The nanobody covered a patch of a Nitrobacteraceae nucleoside 2-deoxyribosyltransferase where a helical face meets several loops, with hydrophobic side chains set among polar and acidic ones.

Target: MSSAVSLRHDDLPTADHFAAKRVVVCGSMAFAAQIRMIKDQLDTLNVRAVVPDDVDGDLKLYDTGSYLAFKKAVSVAHINKIKDPRTYAVLVANFDKNGIYGYVGANTFAEISVAFSSRKKIFLLSEIPPQYADELTAWGAIALNGDIPRLVRMYEQSCRHATAQLRFPQF

Starting nanobody: EVKLVESGGGLVQPGGSLRLSCAASGSISSRSNMGWYRQTPGKQRDLVADIIIGRLKLYGDSVKGRFTISRDNTKNTVYLQMNSLKPEDTAVYYCYGNSGRLGEYWGQGTQVTVSS

The predicted pose of the binder on its target:
């Protein structure tokens, strides 16, 4: 006899759930407060945003015996967020730092490289910094210069296109 | 050299309002990030509000809807309008700026006290 199991269907994806995209925010911990506020603003604009675990304050869940083990675990978590199939884009919170407008450090550039390799859109919150300018330009990075509405429009288009693919597949 | 001079702090009753001003006495880019931090005794400075990239306004959760940051680039001045003040808003408020060319710069702070 099959059991009449009342499974919770909230765990099953819907067409809207499959069409849902997200933006992964990357940036320096020096600007964790600003990154959290950017996530809150994107949430208000109905852009699904994910921030690094160390911005969310859940770092005490990492059982690390050293700084290097901690650094590796945080890096892997960030990379996995970027590679996730639900990720439409990264938003790089490249604030001014170290005498550079739109500063991008080596760790953040490594994450951008993962986004590029994973065919994700690359948004820079600010401008393209002189470091890595050739790579960022060639990889199609979009310098928002604070134009969050542009990101929102592109995100919404991406969500609508994904929904149309589920309903009207291209040949 | 850039100097930041805060004004507008003081004693106010709960529910009251204050407007902080921060004038920059030097050449700063309209692109510079400028904002306000606050510090209570024994705690770290908390970001209250920030204007980044010269245009994007950010607010801390505890002040969202009550505080408004604005910037007048012709006067090189940033403002913090604080409405519906609560005792937990009592702190030293620091004007803050950050630019790629000049690095970080801070004001001396202005005391805001919200008490009956």
């Amino acid at each position: 006899m099959s059991s009449a199991v009342s499974l919770r269907h909230d765990d099953l994806p819907t067409a809207d759930h499959f069409a849902a995209k997200r933006v992964v925010v990357c940036g320096s911990m020096a600007f964790a407060a600003q990154i959290r506020m950017i996530k809150d603003q994107l949430d208000t604009l109905n852009v699904r945003a994910v921030v690094p675990d160390d911005v969310d304050g859940d770092l005490k869940l990492y059982d690390t015996g050293s700084y290097l083990a901690f650094k590796k675990a945080v890096s892997v978590a960030h990379i996995n967020k970027i590679k996730d199939p639900r990720t439409y884009a990264v938003l790089v919170a490249n604030f001014d730092k170290n005498g550079i407008y739109g500063y991008v450090g080596a760790n953040t550039f490594a994450e951008i490289s993962v986004a590029f390799s994973s065919r994700k859109k690359i948004f820079l919150l600010s401008e393209i910094p002189p470091q890595y300018a050739d790579e960022l330009t060639a990889w199609g990075a979009i310098a928002l210069n604070g134009d969050i509405p542009r990101l929102v429009r592109m995100y919404e288009q991406s969500c609508r296109h994904a929904t149309a693919q589920l309903r009207f597949p291209q040949f | 050299e850039v100097k930041l001079v805060e004004s507008g702090g003081g004693l106010v009753q709960p529910g009251g309002s204050l407007r902080l001003s921060c004038a920059a006495s030097g050449s700063i880019s309209s692109r510079s990030n400028m904002g306000w931090y606050r510090q209570t005794p024994g705690k770290q400075r908390d970001l209250v509000a920030d204007i980044i990239i010269g245009r994007l306004k950010l607010y801390g959760d505890s002040v969202k809807g009550r505080f408004t940051i604005s910037r007048d680039n012709t006067k090189n001045t940033v403002y913090l309008q604080m409405n519906s003040l609560k005792p937990e808003d009592t702190a030293v408020y620091y004007c803050y700026g950050n630019s790629g060319r000049l690095g970080e710069y801070w004001g001396q702070g202005t005391q805001v006290t919200v008490s009956s």

Numbering runs sequentially along each chain, not by an antibody scheme. All structures and effects on binding here are a model's predictions, and none was measured.

Initially, the binder's framework L47 and CDR2 L58 lay against the target helix bearing Q34 and M37. Binder I52 and I53 met the target's loops around F95 and L125, while CDR1 and CDR3 reached its D96–Y101 stretch.

## I53L, S99R and G100P

Binder I53 rested on target L125 and S126, and binder S99 had no lasting partner. Binder G100 hydrogen-bonded to target G99, backbone to backbone. Computed binding fell sharply, and the mutant could not be placed reliably. Proline lacks an amide hydrogen and restricts the backbone, but any of the edits could have been responsible.

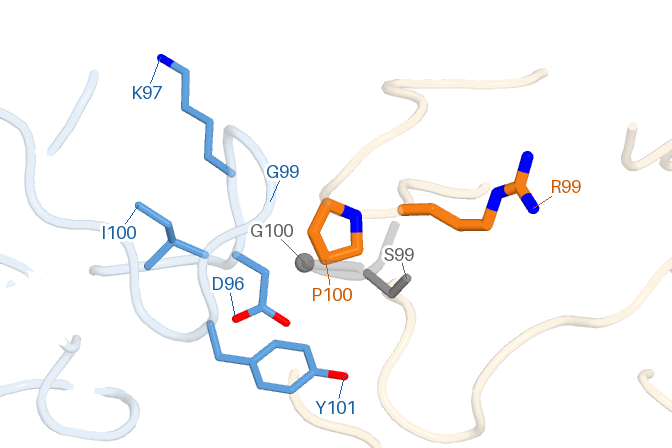
Binder edits G100P and S99R near target D96 and G99, with old side chains gray, new ones orange and target residues blue. Throughout, dashed lines are the polar contacts of just the one model drawn; only those that persist from model to model count as bonds in the text.

## I52F

In CDR2, I52 touched only target F95. The modelled interaction got stronger with phenylalanine, and this became the parent sequence. The ring kept F95 and also reached target L125 and S126, probably filling space between the loops that isoleucine left open.

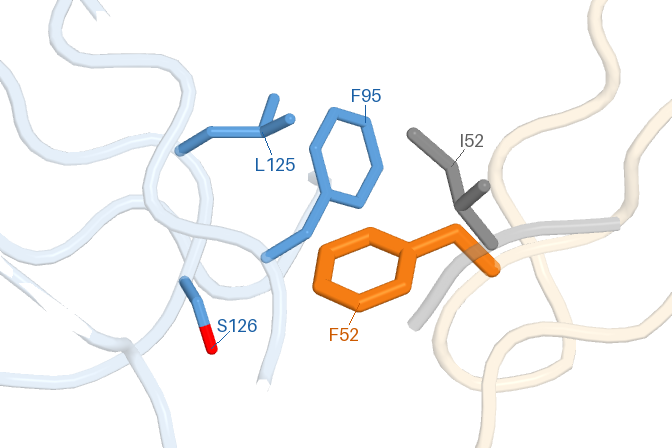
Binder edit I52F with target F95, L125 and S126.

## R55S

Binder R55 hydrogen-bonded to the backbone of target N145 and lay along G146 and D147. Computed binding hardly moved, so arginine stayed. Serine made no steady contact, suggesting that arginine's contributed little or were offset by small gains in CDR1.

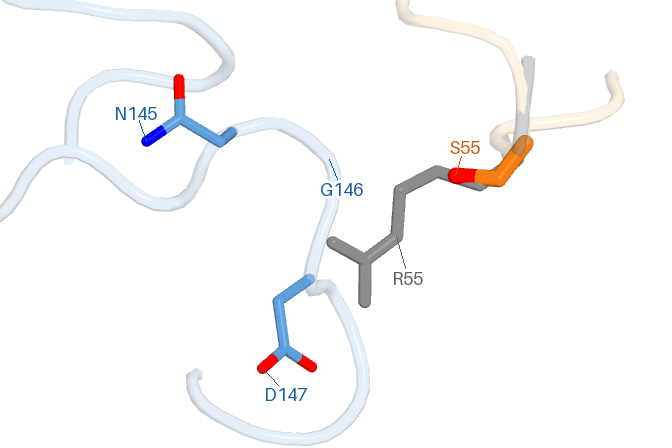
Binder edit R55S beside target N145, G146 and D147.

## D50L, L56W and L58W

Binder D50 hydrogen-bonded to target Q34, while binder L56 touched target L125 and binder L58 sat against target Q34, M37 and I38. This mutant was expected to be a much weaker binder and had no dependable pose. Two tryptophans may have crowded the interface, though leucine also could not supply D50's hydrogen bond.

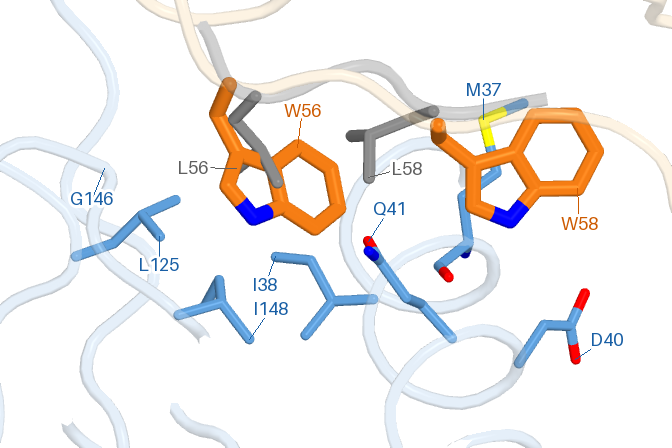
Binder edits L56W and L58W near target M37, I38 and L125.

## R31K

In CDR1, R31 formed a salt bridge with target E127 and a hydrogen bond to S126. The edit was expected to reduce affinity and was dropped. Lysine kept the bridge but lost the hydrogen bond, and binder I53 left target S126. Positive charge alone apparently could not substitute for arginine.

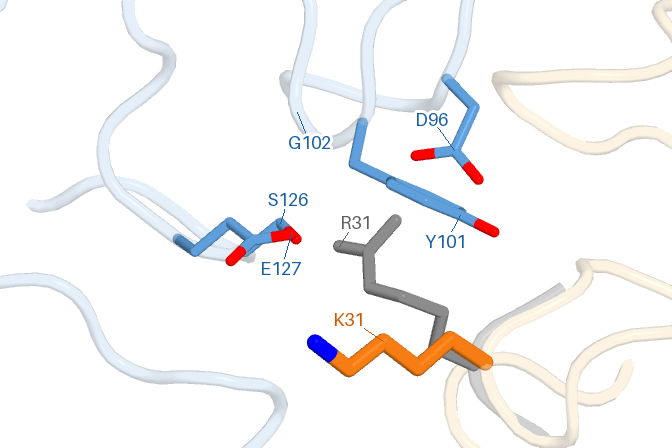
Binder edit R31K near target S126 and E127.

## L56K, L58V and G100A

The binder's two leucines covered target L125 and the helix, while its G100 backbone bonded to target D96, G99 and I100. The modelled interaction got far weaker, with no convincing placement. Reduced hydrophobic contact or a stiffer CDR3 could explain it, but the edits were not separated.

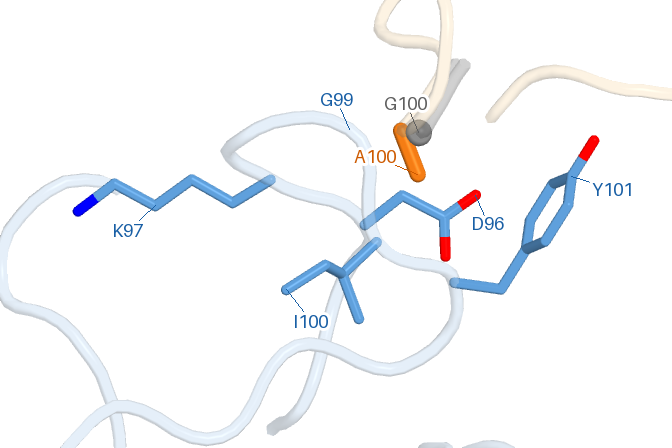
Binder edit G100A, laid onto the earlier design's pose, near target D96, G99 and I100.

## L58R

Here only binder L58 changed, at its seat against target Q34, M37 and I38. Computed binding dropped steeply, and the pose became uncertain. A long, charged side chain presumably fitted poorly against methionine and isoleucine.

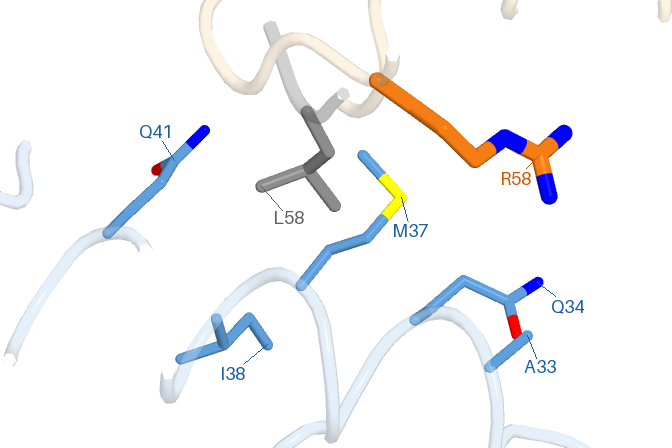
Binder edit L58R beside target Q34, M37 and I38.

## L58Y

Tyrosine put an uncharged ring in the same leucine's place on the target helix. The mutant was expected to bind far more weakly and again lacked a reliable pose. Charge therefore seemed not to be the whole problem, and size or shape probably mattered too.

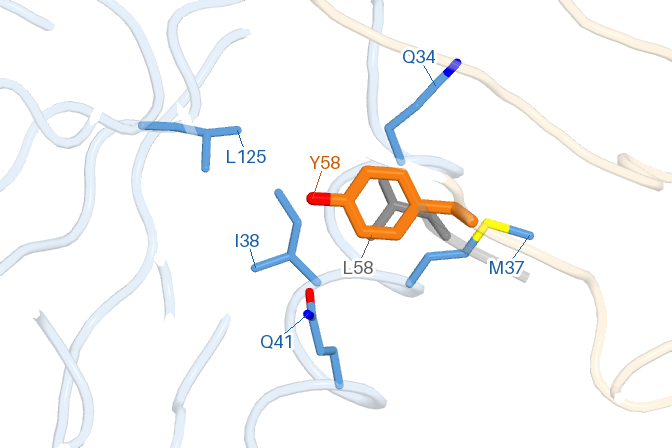
Binder edit L58Y near target M37, I38 and Q41.

## L58F

Phenylalanine offered the helix a purely hydrophobic replacement for binder L58. The modelled interaction weakened greatly, so leucine remained. The ring retained leucine's partners and added target F95, but binder N33, L47 and D50 lost their contacts with target F95, A33 and Q34, respectively. As with arginine and tyrosine, the likeliest problem was excess bulk, here disturbing the neighbours.

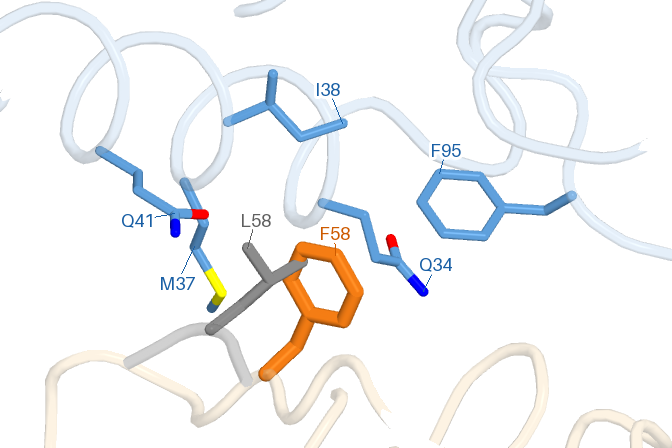
Binder edit L58F with target Q34, M37, I38 and F95.

## R31P

Proline replaced the binder arginine that bonded to target S126 and E127. Computed binding went up, giving a new parent sequence. P31 had no steady contact, but binder S32 gained a hydrogen bond to target D96 and binder F52 reached target G146. Proline may have favorably reshaped CDR1, although the contacts do not really explain why it helped when lysine hurt.

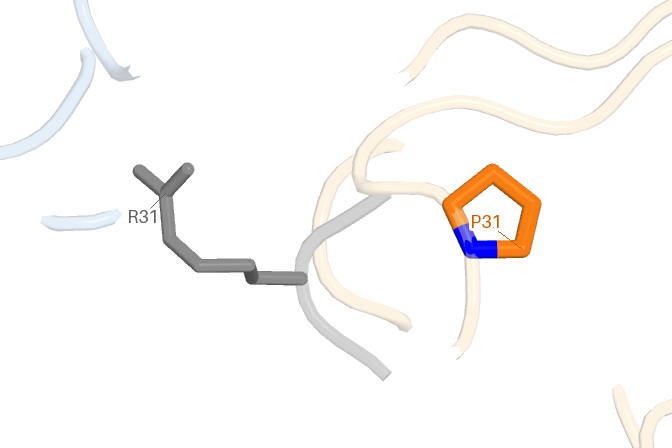
Binder edit R31P, with the old binder laid onto the new pose and no target residue close enough to draw.

## F52V, L56S and Y96L

Binder F52 spanned target F95, L125, S126 and G146, and binder L56 touched target L125 and I148. Binder Y96 only grazed target F31 and Q34. Together the edits were expected to reduce affinity severely, and no trustworthy pose emerged. Each shrank a side chain, plausibly leaving too little hydrophobic surface against the target.

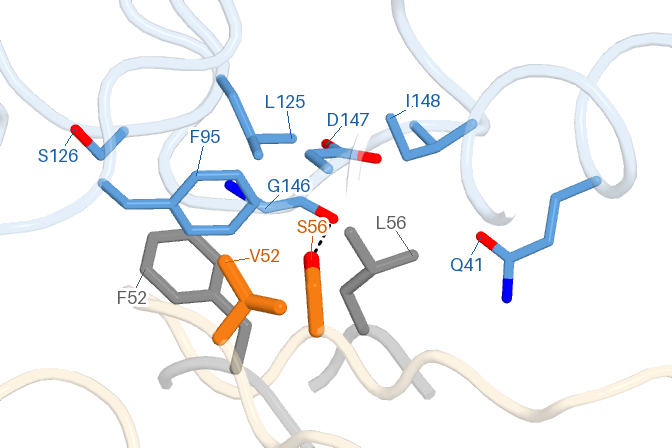
Binder edits F52V and L56S near target F95, L125 and I148.

## F52I, K57T and N98A

Besides the binder's F52 ring between the target loops, these edits involved K57, whose backbone bonded to target Q41, and N98, which bonded to the backbone of target D96. The mutant was expected to be a far weaker binder. T57 preserved its bond, but I52 reached only F95 and A98 had no steady partner. Both losses may have contributed.

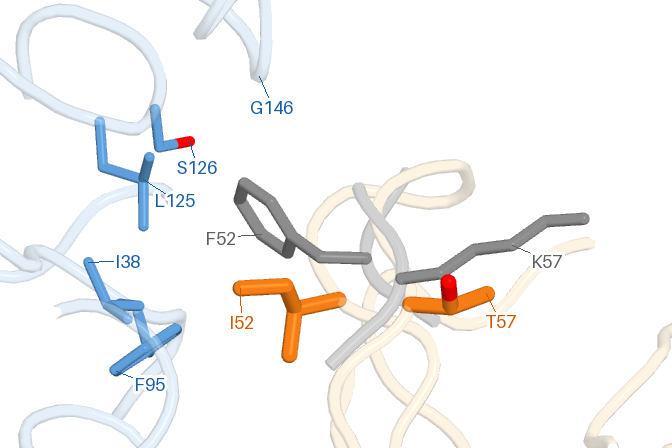
Binder edits F52I and K57T near target I38, F95 and L125.

## P31R, N33E and E104K

Binder N33 lay against target F95, while binder P31 and E104 had no persistent contacts. The modelled interaction strengthened, and the parent sequence took all three edits. R31 bridged to target E127 and hydrogen-bonded to N145. E33 kept F95 and bonded to target Q34 as binder D50 let go, and K104 merely brushed target A30. The new polar bonds may have helped, but no single edit could be credited.

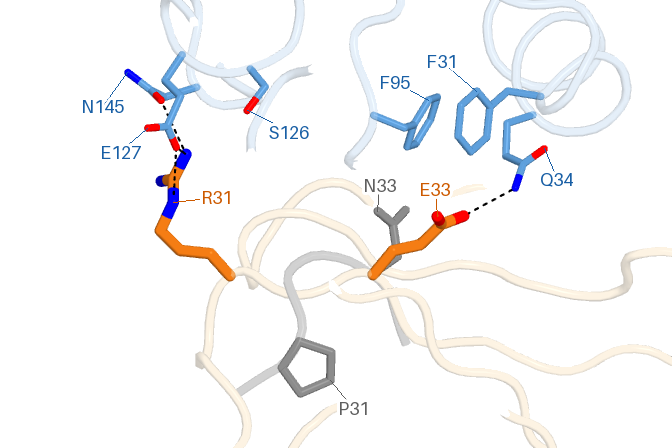
Binder edits N33E and P31R with target Q34, F95, E127 and N145.

## F52Y

This edit added a hydroxyl to the binder ring contacting target F95, L125 and S126. Computed binding was essentially unchanged, and phenylalanine was retained. Tyrosine kept those contacts and hydrogen-bonded to target D96, S126 and the N94 backbone. These bonds perhaps only repaid the cost of stripping water from the hydroxyl.

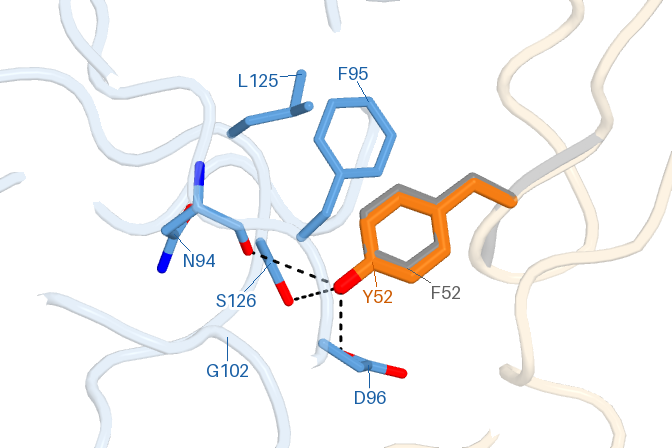
Binder edit F52Y among target N94, F95, D96 and S126.

## D50E, I53W and L56F

Binder D50 now only skimmed target Q34 and F95. Binder I53 touched target S126 and N145, and binder L56 met target L125. Computed binding went down a long way. E50 bonded to Q34 and both rings made broader contacts, but binder E33 lost Q34 and F95, and binder R31 lost N145. The larger side chains may have displaced CDR1.

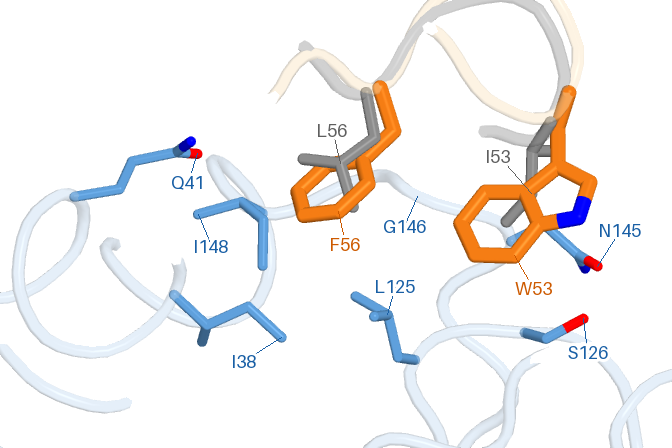
Binder edits I53W and L56F near target L125, S126, G146 and I148.

## E33N, F52I and R101E

Binder E33 engaged target Q34 and F95, binder F52 bridged the target loops, and binder R101 lightly met target G99. The modelled interaction got weaker. N33 lost the Q34 bond, I52 reached only F95, and E101 stayed marginal. Losing the ring probably contributed, given the earlier result for I52F alone.

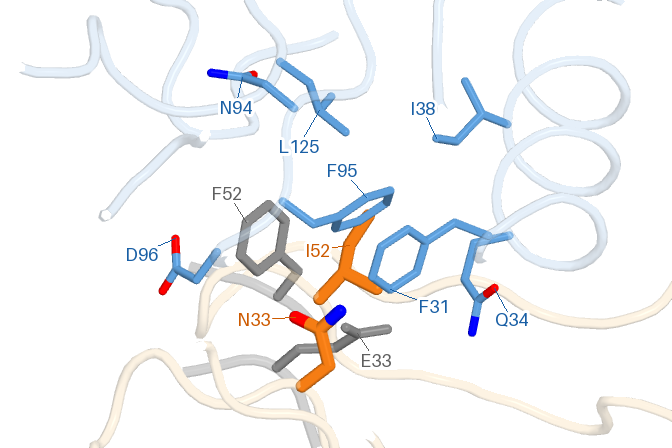
Binder edits F52I and E33N near target Q34, F95 and L125.

## I53V

Binder I53 lay against target S126 and N145. Valine was expected to leave affinity about the same and was not adopted. It kept both contacts, so isoleucine's extra carbon seemed dispensable.

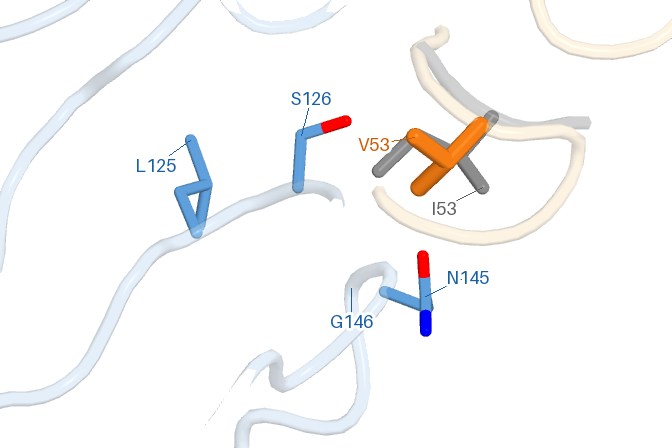
Binder edit I53V beside target S126 and N145.

## What the predictions favor

The best design carried N33E, I52F and E104K. It had a confidently modelled interface and was expected to be a much stronger binder than the start.

Best design: EVKLVESGGGLVQPGGSLRLSCAASGSISSRSEMGWYRQTPGKQRDLVADIFIGRLKLYGDSVKGRFTISRDNTKNTVYLQMNSLKPEDTAVYYCYGNSGRLGKYWGQGTQVTVSS

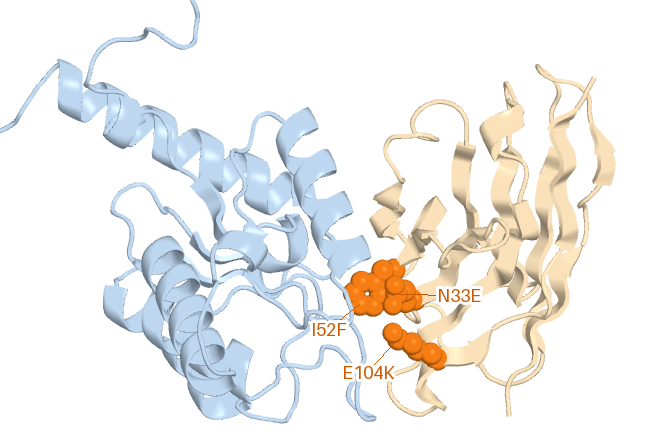
The whole final complex, target pale blue and binder pale orange, with side chains that differ from the start as orange spheres.

The predictions favored leucine at binder position 58, beside L47 on the target helix, and phenylalanine or tyrosine at 52, spanning target F95, L125 and S126. Around these sat polar links from binder R31 to target E127 and N145, binder E33 to target Q34, and binder N98 and G100 to the target's loop backbone. Binder position 31 also accepted proline, 53 valine and 55 serine.

The changes to avoid were arginine or an aromatic ring at binder position 58 and lysine at 31. Replacing binder L56 or G100 always accompanied large drops in computed binding, though only alongside other edits, so keeping them was the cautious choice.